# Reading an antibody interface on a bacterial HPr protein

The target, an HPr family phosphocarrier protein: MECEVTVTILNRLGLHARPACRFAQKASEFNADVWLVKDGKRVDGKNILEILTFACPCGSILKVVADGIDADRAVTDLRTLVENRFGELD

The starting antibody Fv: VH: QVQLVQSGAEVKKPGSSVKVSCKASGGSINIYEYSWVRQAPGQGLEWMGGISRRDGTINYAQKFQGRVTITADESTSTAYMELSSLRSEDTAVYYCARSLHKFVVLSPLAIWGQGTMVTVSS VL: DIQMTQSPSTLSASVGDRVTITCRASQSINKYLAWYQQKPGKAPKLLIYKASKLQSGVPSRFSGSGSGTEFTLTISSLQPDDFATYYCQQYNIFPLTFGGGTKVEIK

Predicted starting complex, target first:
């Protein structure tokens, strides 16, 4: 099962080390493969080092893609994490 | 079942251009990434470039930059590769191939066309 | 560009043999490696992706392993249908690049 959602990075500082870590930790809870896709690039959503190569300042639009048995839950929960600013206040 | 059907064999003179078509039956040209790969007689596989209409990106191998143009037509579900300034070294079978994953760029190549032989001779 | 080096270039084997083909990348490609099989006059066929995932319809005697820069394709018990040329390919970054191929021949 392949699922995708489009998300916008809302954190003032963008997808920096702390949000990248939280994303990778949350994505790793799922059996599905997870990717972040932007501007013709793709990174492993479970790999913090790959995520950190992804330049995503505040306002960046990107896709969260999942493929696997729990892909629907994965994209839903990861979208919620991004929309909640990865638990950051600003 | 998705099939990629390529245009027929071509014989070309040096200095000319060739345009090979790749029609995708049963699949959307807009969802998947489509690549062009060539193979000279007795040689290995060489990626030339690819197009992802969904991401709005086209990528070329540097060896072909400036000589290759890859396009796609949504209305006919057909991808195209045009190679200009042909030389005898461009004699090869040219394959189109569709990505495995429909939402991701940089994917393995799951579905291949039958190949188009292009012969460049004087 | 990422260089992909396959070894051996040619391999002679008998039906029933365990065959191992090696592919090395010039820099880390994580697990973004595919293996293809090609028979003369035919298009390549995807066997394995993400280093170890078997494509639908591919026999279970094929397996893949590795990450980073070192990868292997293993055929646990070679069958007559397996005499072909095998290519590795990285898809971690553009341009996509193939190894030089390994021809598996009858001993």
């Amino acid at each position: 099962m392949e699922c995708e959602v489009t998300v916008t990075i809302l954190n003032r500082l963008g997808l920096h080390a702390r949000p990248a870590c939280r994303f990778a930790q949350k994505a790793s809870e799922f059996n599905a493969d997870v990717w972040l896709v932007k501007d013709g690039k793709r990174v492993d959503g479970k790999n913090i080092l790959e995520i950190l190569t992804f330049a995503c300042p505040c306002g960046s639009i990107l896709k969260v893609v999942a493929d696997g048995i729990d892909a629907d839950r994965a994209v839903t929960d990861l979208r919620t994490l991004v929309e909640n600013r990865f638990g950051e206040l600003d | 079942q998705v099939q990629l059907v390529q245009s027929g064999a071509e014989v070309k003179k040096p200095g000319s251009s060739v345009k090979v078509s790749c029609k995708a039956s049963g699949g959307s040209i807009n969802i998947y990434e489509y690549s062009w790969v060539r193979q000279a007689p007795g040689q290995g596989l060489e990626w030339m470039g690819g197009i992802s209409r969904r991401d709005g990106t086209i990528n070329y191998a540097q060896k072909f930059q400036g000589r290759v143009t890859i396009t796609a037509d949504e209305s006919t579900s057909t991808a195209y590769m045009e190679l200009s300034s042909l030389r005898s070294e461009d004699t090869a079978v040219y394959y189109c191939a569709r990505s495995l994953h429909k939402f991701v760029v940089l994917s393995p190549l799951a579905i291949w066309g039958q190949g188009t032989m292009v012969t460049v001779s004087s | 560009d990422i260089q992909m080096t396959q070894s051996p270039s040619t391999l002679s084997a008998s039906v029933g043999d365990r065959v191992t083909i090696t592919c090395r990348a010039s820099q880390s490609i994580n697990k973004y490696l595919a293996w293809y099989q090609q028979k003369p006059g035919k298009a390549p066929k995807l066997l394995i992706y993400k280093a170890s995932k078997l494509q639908s319809g591919v026999p279970s005697r094929f397996s893949g392993s590795g990450s980073g820069t070192e990868f292997t394709l293993t055929i646990s018990s070679l069958q007559p249908d397996d005499f072909a040329t095998y290519y590795c390919q990285q898809y971690n970054i553009f341009p996509l690049t193939f190894g030089g191929g390994t021809k598996v021949e009858i001993k």

The site lies mostly on the target's strands. It includes the hydrophobic W35, V37 and V65, the acidic E2, E4, D33 and D67, the basic K41, R42 and K63, and C3, along with G40 in a loop and E50 in a helix. At the start, CDR-H3 lies across the middle, CDR-H2 reaches E4, and the light chain meets D33, R42 and E50.

Binder residues carry H: or L: for heavy or light chain and are numbered sequentially along each chain. Target residues have no prefix. Every structure and every change in binding here is a computational prediction, not an observation. Each round is compared with the baseline, the best design so far.

## The loop edges and the central patch

What happens with H:T57H + L:N30R + L:F94L? L:N30 hydrogen-bonds to E50, L:F94 only grazes G40, and H:T57 has no lasting contact with the target.

The calculation strongly disfavors the combination, and the starting design remains the baseline. The variant has no reliable placement on the target, so there are no new contacts to inspect. Arginine near E50 looks attractive on charge alone, but R42 is also close. With three swaps at once, none can be singled out as the cause.

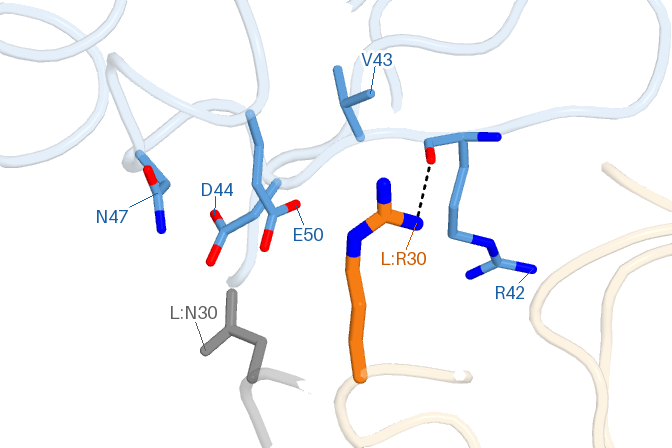
L:N30R near R42, D44, N47 and E50, with the old side chain gray, the new one orange and target residues blue. In every panel, a dashed line is a polar contact in that particular model; the text follows the consensus of the predictions, so the two can differ.

How does H:V104L fare? The valine rests against W35, R42 and V65.

This swap is favored by the calculation and enters the baseline. Leucine touches the same residues, while neighboring H:F103 gains a backbone hydrogen bond to E2 and contact with C3. L:Y32 loses its hydrogen bond to the D44 backbone. Leucine reaches farther and branches farther from the main chain, so it probably fills this hydrophobic patch better and lets the loop settle against the strand.

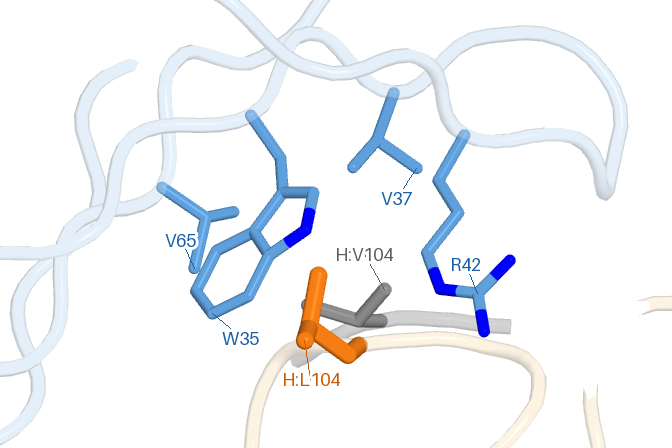
H:V104L beside W35, V37, R42 and V65.

What does L:Y32M do? In the baseline, the tyrosine hydrogen-bonds to W35 and lies against R42.

It is heavily disfavored, and the tyrosine stays. No dependable complex is predicted. Methionine offers neither a ring nor a good hydrogen-bonding group, and losing the polar group may matter beside a charged residue like R42.

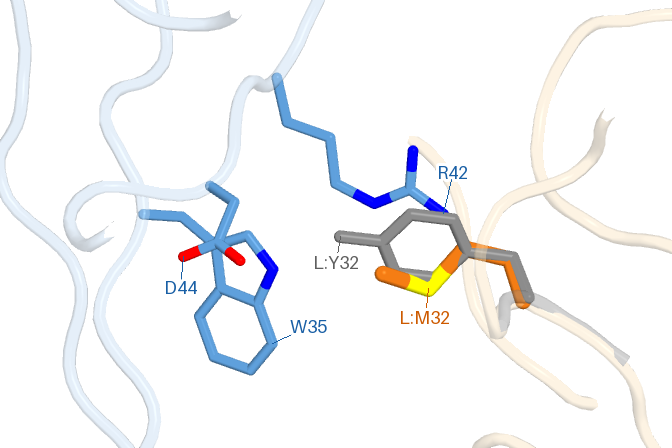
L:Y32M laid onto the earlier design's pose, near W35, R42 and D44.

## The strands around E4 and K63

What follows from lengthening an acid with H:D55E? The aspartate makes no consistent contact with the target.

The calculation is essentially indifferent, so the baseline is unchanged. Glutamate reaches K63 and forms a salt bridge, while H:L106 stops packing against R42. An exposed ion pair often earns little, because both partners are already well solvated by water.

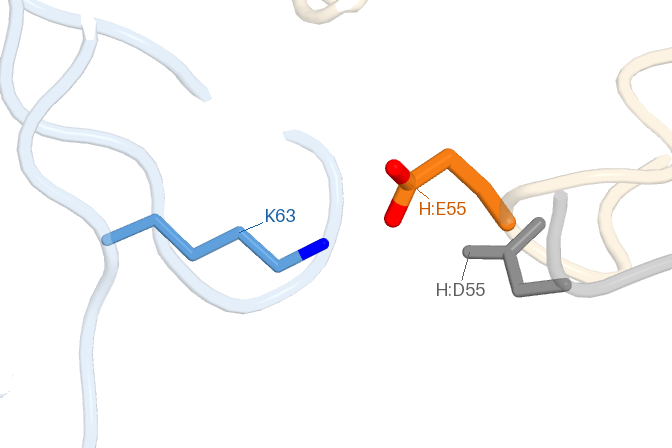
H:D55E and the target's K63.

What is the effect of adding a hydroxyl with H:F103Y? The phenylalanine lies over E2, C3, E4 and V65, and its backbone hydrogen-bonds to E2.

The swap is strongly disfavored and is dropped. The model no longer settles on a binding arrangement. The hydroxyl may be awkward to accommodate where the ring meets the strands, though without a trustworthy structure that is only an inference.

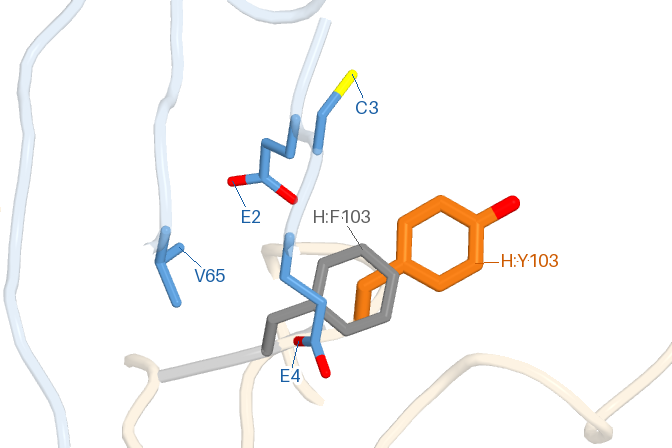
H:F103Y with E2, C3, E4 and V65.

## Around R42

How does the interface respond to L:Y32P? The tyrosine being replaced is the one that bonds to W35 and leans on R42.

The calculation disfavors proline by a wide margin, and it is not kept. The placement of the antibody becomes uncertain. Like methionine, proline has no polar side-chain group to offer, and it may also distort CDR-L1.

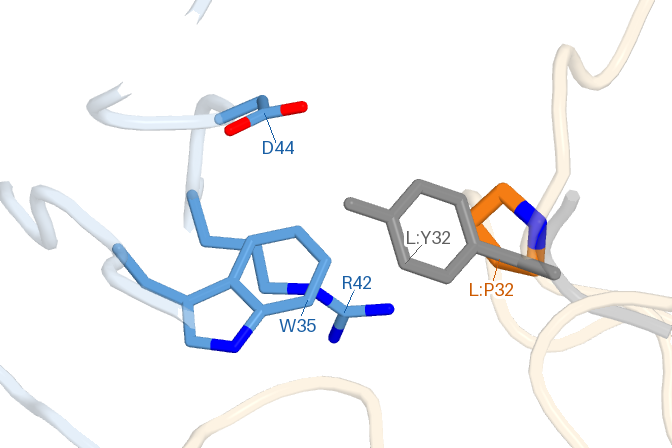
L:Y32P near W35, R42 and D44.

What about L:N92W? The asparagine only brushes R42.

This is sharply disfavored, leaving the baseline as it is. No convincing complex emerges. Tryptophan can stack on arginine, but here its bulk may crowd the loops around R42. A residue with little contact does not necessarily have free space beside it.

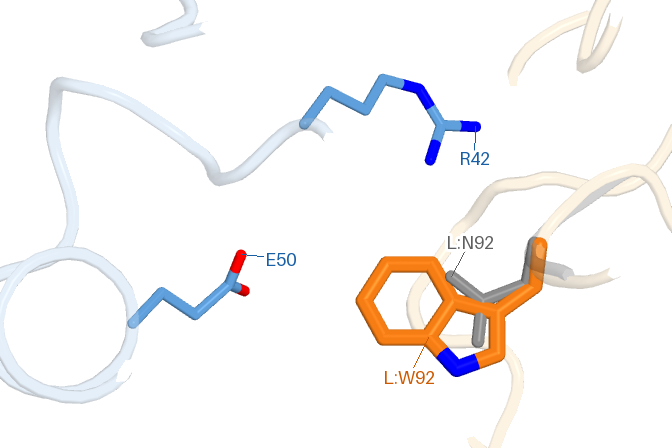
L:N92W laid onto the earlier design's pose, near R42 and E50.

What comes of H:V105P? The valine sits against G40 and K41.

The calculation favors it, and proline joins H:L104 in the baseline. It keeps both contacts, adds packing on V37 and R42, and makes a backbone hydrogen bond to R42, although H:L106 loses its packing there. Proline has no amide hydrogen, so that bond must use its carbonyl. The ring probably holds CDR-H3 in a shape that suits this bend in the target.

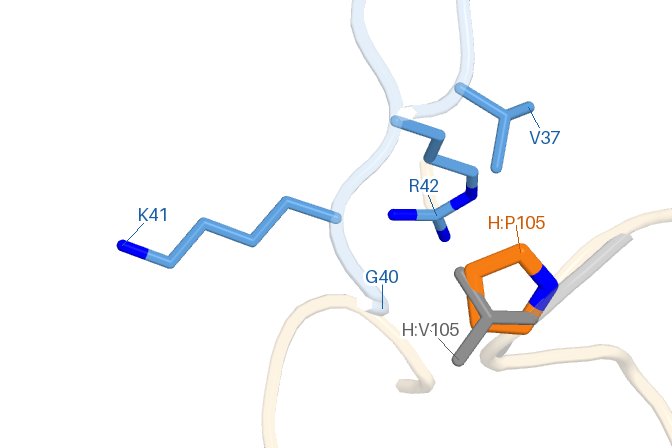
H:V105P beside V37, G40, K41 and R42.

## From K63 across to W35

With H:P105 in place, how does H:D55E behave? The aspartate still has no regular partner on the target.

Again the calculation shows no real preference, and aspartate is retained. This time glutamate hardly reaches K63. The earlier salt bridge therefore looks like an optional contact at the rim.

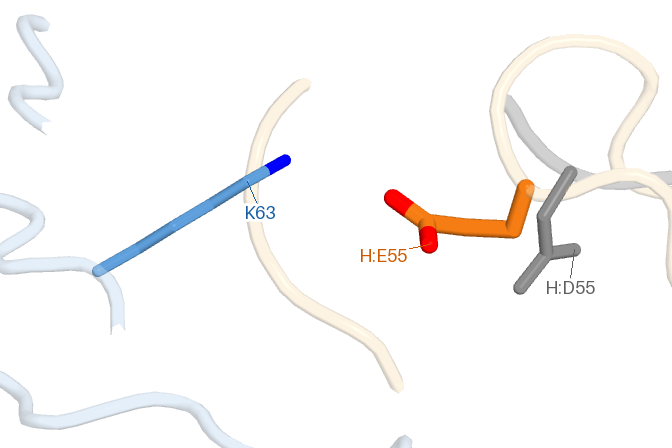
H:D55E near K63.

What results from H:F103I + L:Y91M? H:F103 covers E2, C3, E4 and V65, with its backbone bond to E2, and the backbone of L:Y91 bonds to R42.

The pair is disfavored and set aside. Both new residues keep those contacts, but the loop's other contacts shift. H:L104 gains a backbone bond to E2 and packing on R42 while losing V65, H:L106 regains R42, and H:P105 loses K41. Isoleucine may cover the strands less well than a flat ring, but the methionine could equally be responsible.

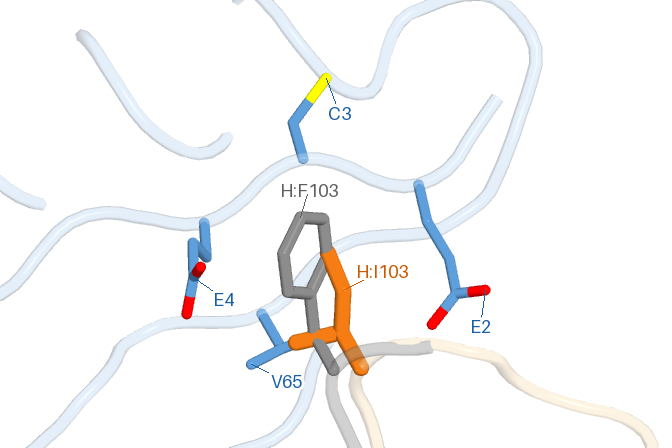
H:F103I with E2, C3, E4 and V65.

How does the light chain take L:Y32N + L:K50Y + L:Y91N? At this point L:Y32 packs against R42, L:K50 forms a salt bridge with D33, and L:Y91 bonds to R42 through its backbone.

The set is favored by the calculation, and all three swaps carry forward. L:N32 hydrogen-bonds to R42, L:Y50 trades the salt bridge for packing on W35, and L:N91 keeps the backbone bond. H:L104 also gains packing on R42, and L:N30 on E50.

Plausibly, smaller polar residues suit the surroundings of R42 while a ring covers W35, though no single swap can take the credit. L:32 evidently need not be aromatic in this setting. Unlike methionine and proline, asparagine preserves a side chain that hydrogen-bonds well.

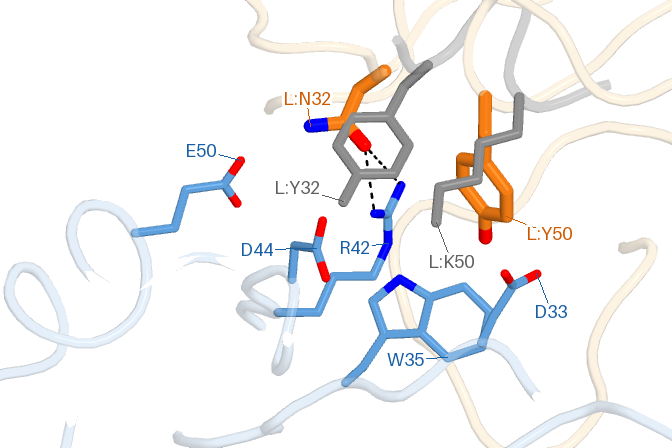
L:K50Y + L:Y32N among D33, W35, R42, D44 and E50.

## CDR-H3 along the strands

What does H:K102P bring? The lysine packs against E2 and hydrogen-bonds to it through the backbone.

The calculation comes down heavily against it, so lysine stays. The complex can no longer be placed with confidence. Proline removes the amide hydrogen and restricts the backbone, either of which could upset the pairing with E2, and it also removes a positive charge beside an acid. Its success at H:105 does not transfer along the loop.

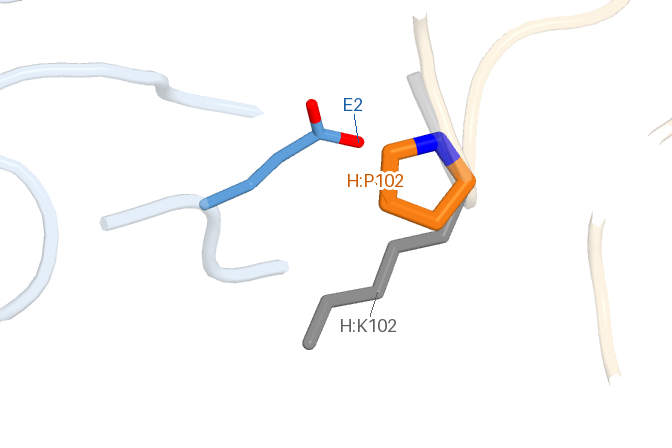
H:K102P next to E2.

Where does H:F103Y + H:L104F lead? H:F103 holds its backbone bond to E2 and its place over E2, C3, E4 and V65, while H:L104 contacts W35, R42 and V65.

The double swap is disfavored, and neither part is adopted. Tyrosine keeps the old contacts this time, and H:F104 adds V37. H:H101 gains packing on W35, L:K31 a salt bridge with E50, and L:Y49 a hydrogen bond to D33. However, H:P105 loses V37, L:N30 loses E50, and L:N91 loses its backbone bond to R42.

The larger side chains may displace well-fitted neighbors. Since H:F103Y was disfavored alone on an earlier baseline, the cost cannot be pinned on H:F104.

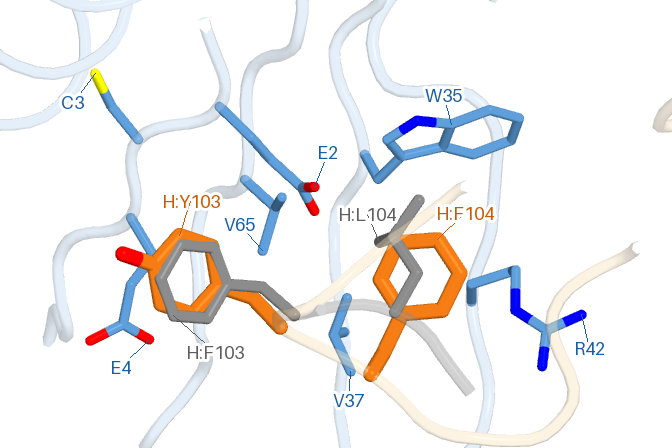
H:F103Y + H:L104F with E2, E4, W35, V37, R42 and V65.

## The charged rim and the center

What changes with H:R54K? The arginine, which paired with E4 in the starting design, now just sits near the like-charged K63.

The calculation rates the two about equally, and arginine remains. Lysine forms a salt bridge with E4 but is still close to K63. As at H:55, an added ion pair on this rim brings no clear predicted gain.

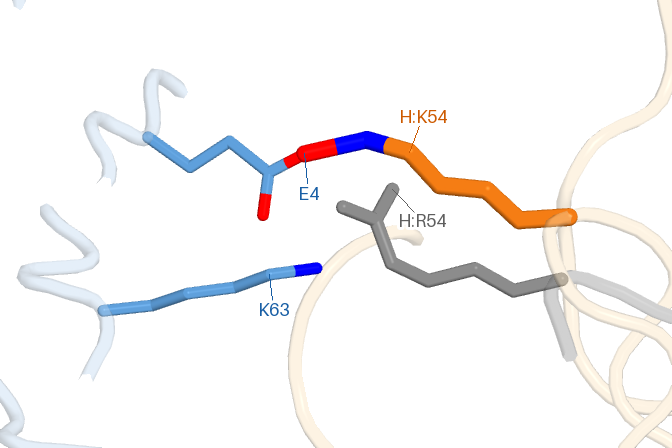
H:R54K with E4 and K63.

How does the isomeric swap H:L104I compare? Leucine nestles against W35, R42 and V65.

Isoleucine is disfavored by the calculation, so leucine is kept. The partners are identical, and the contacts alone do not explain the difference. Both valine and isoleucine branch next to the backbone and both trail leucine, which suggests that shape matters here as well as hydrophobicity.

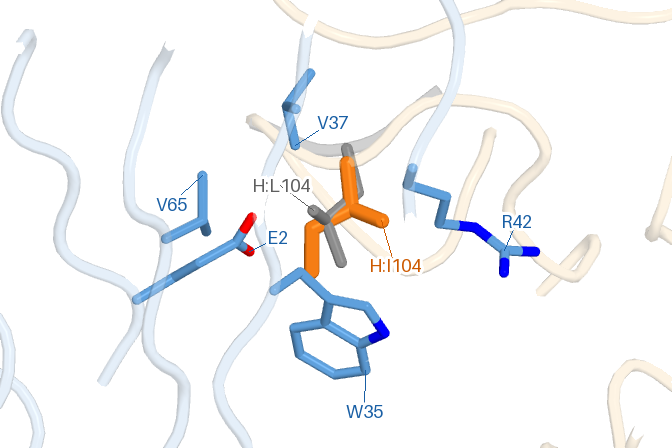
H:L104I near E2, W35, V37, R42 and V65.

What is the outcome of L:N32S + L:F94Y? L:N32 hydrogen-bonds to R42, and L:F94 has no persistent target contact.

The calculation favors the pair, and both swaps enter the baseline. Serine keeps the bond to R42, while L:Y94 also stays clear of steady contact. The contacts leave the gain unexplained. Serine may make the same bond with less crowding, or tyrosine may help indirectly.

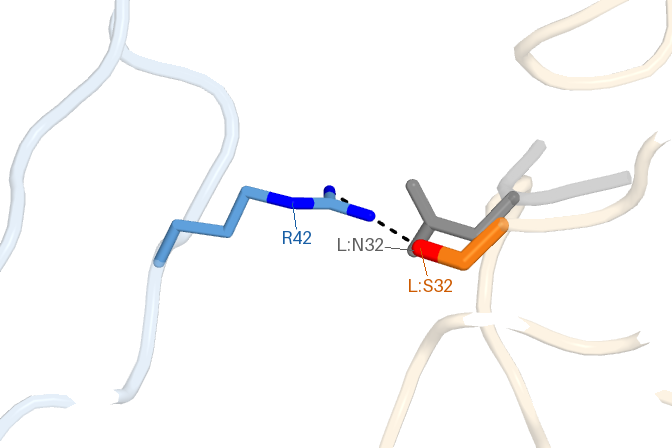
L:N32S beside R42.

## What this target wants

The best design overall carries H:V104L + H:V105P + L:Y32S + L:K50Y + L:Y91N + L:F94Y. The calculation strongly favors it over the start and predicts its interface with confidence.

Its sequence: VH: QVQLVQSGAEVKKPGSSVKVSCKASGGSINIYEYSWVRQAPGQGLEWMGGISRRDGTINYAQKFQGRVTITADESTSTAYMELSSLRSEDTAVYYCARSLHKFLPLSPLAIWGQGTMVTVSS VL: DIQMTQSPSTLSASVGDRVTITCRASQSINKSLAWYQQKPGKAPKLLIYYASKLQSGVPSRFSGSGSGTEFTLTISSLQPDDFATYYCQQNNIYPLTFGGGTKVEIK

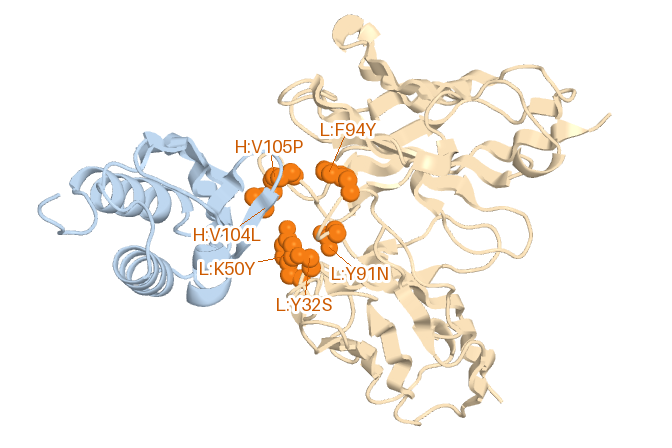
The whole final complex, with the target pale blue, the binder pale orange and side chains that differ from the start as orange spheres.

The predictions favor an interface carried by CDR-H3. H:K102 and H:F103 make backbone bonds to E2, and the plain phenyl ring covers E2, C3, E4 and V65. Leucine is preferred at H:104 for the patch formed by W35, R42 and V65. Proline at H:105 fits against V37, G40 and K41.

R42 is the polar hub, receiving backbone bonds from H:P105, H:L106 and L:N91. The favored light chain adds a small hydrogen-bonding side chain at L:32 and an aromatic ring at L:50 over W35 and R42, although these swaps were only tested in combination. L:K53 pairs with D33, and L:N30 rests on E50.

The predictions argue against proline at H:102, tyrosine at H:103, valine or isoleucine at H:104, methionine or proline at L:32, and tryptophan at L:92. Extra salt bridges to E4 or K63 offer little. They favor instead a well-shaped hydrophobic center with its backbone hydrogen bonds intact.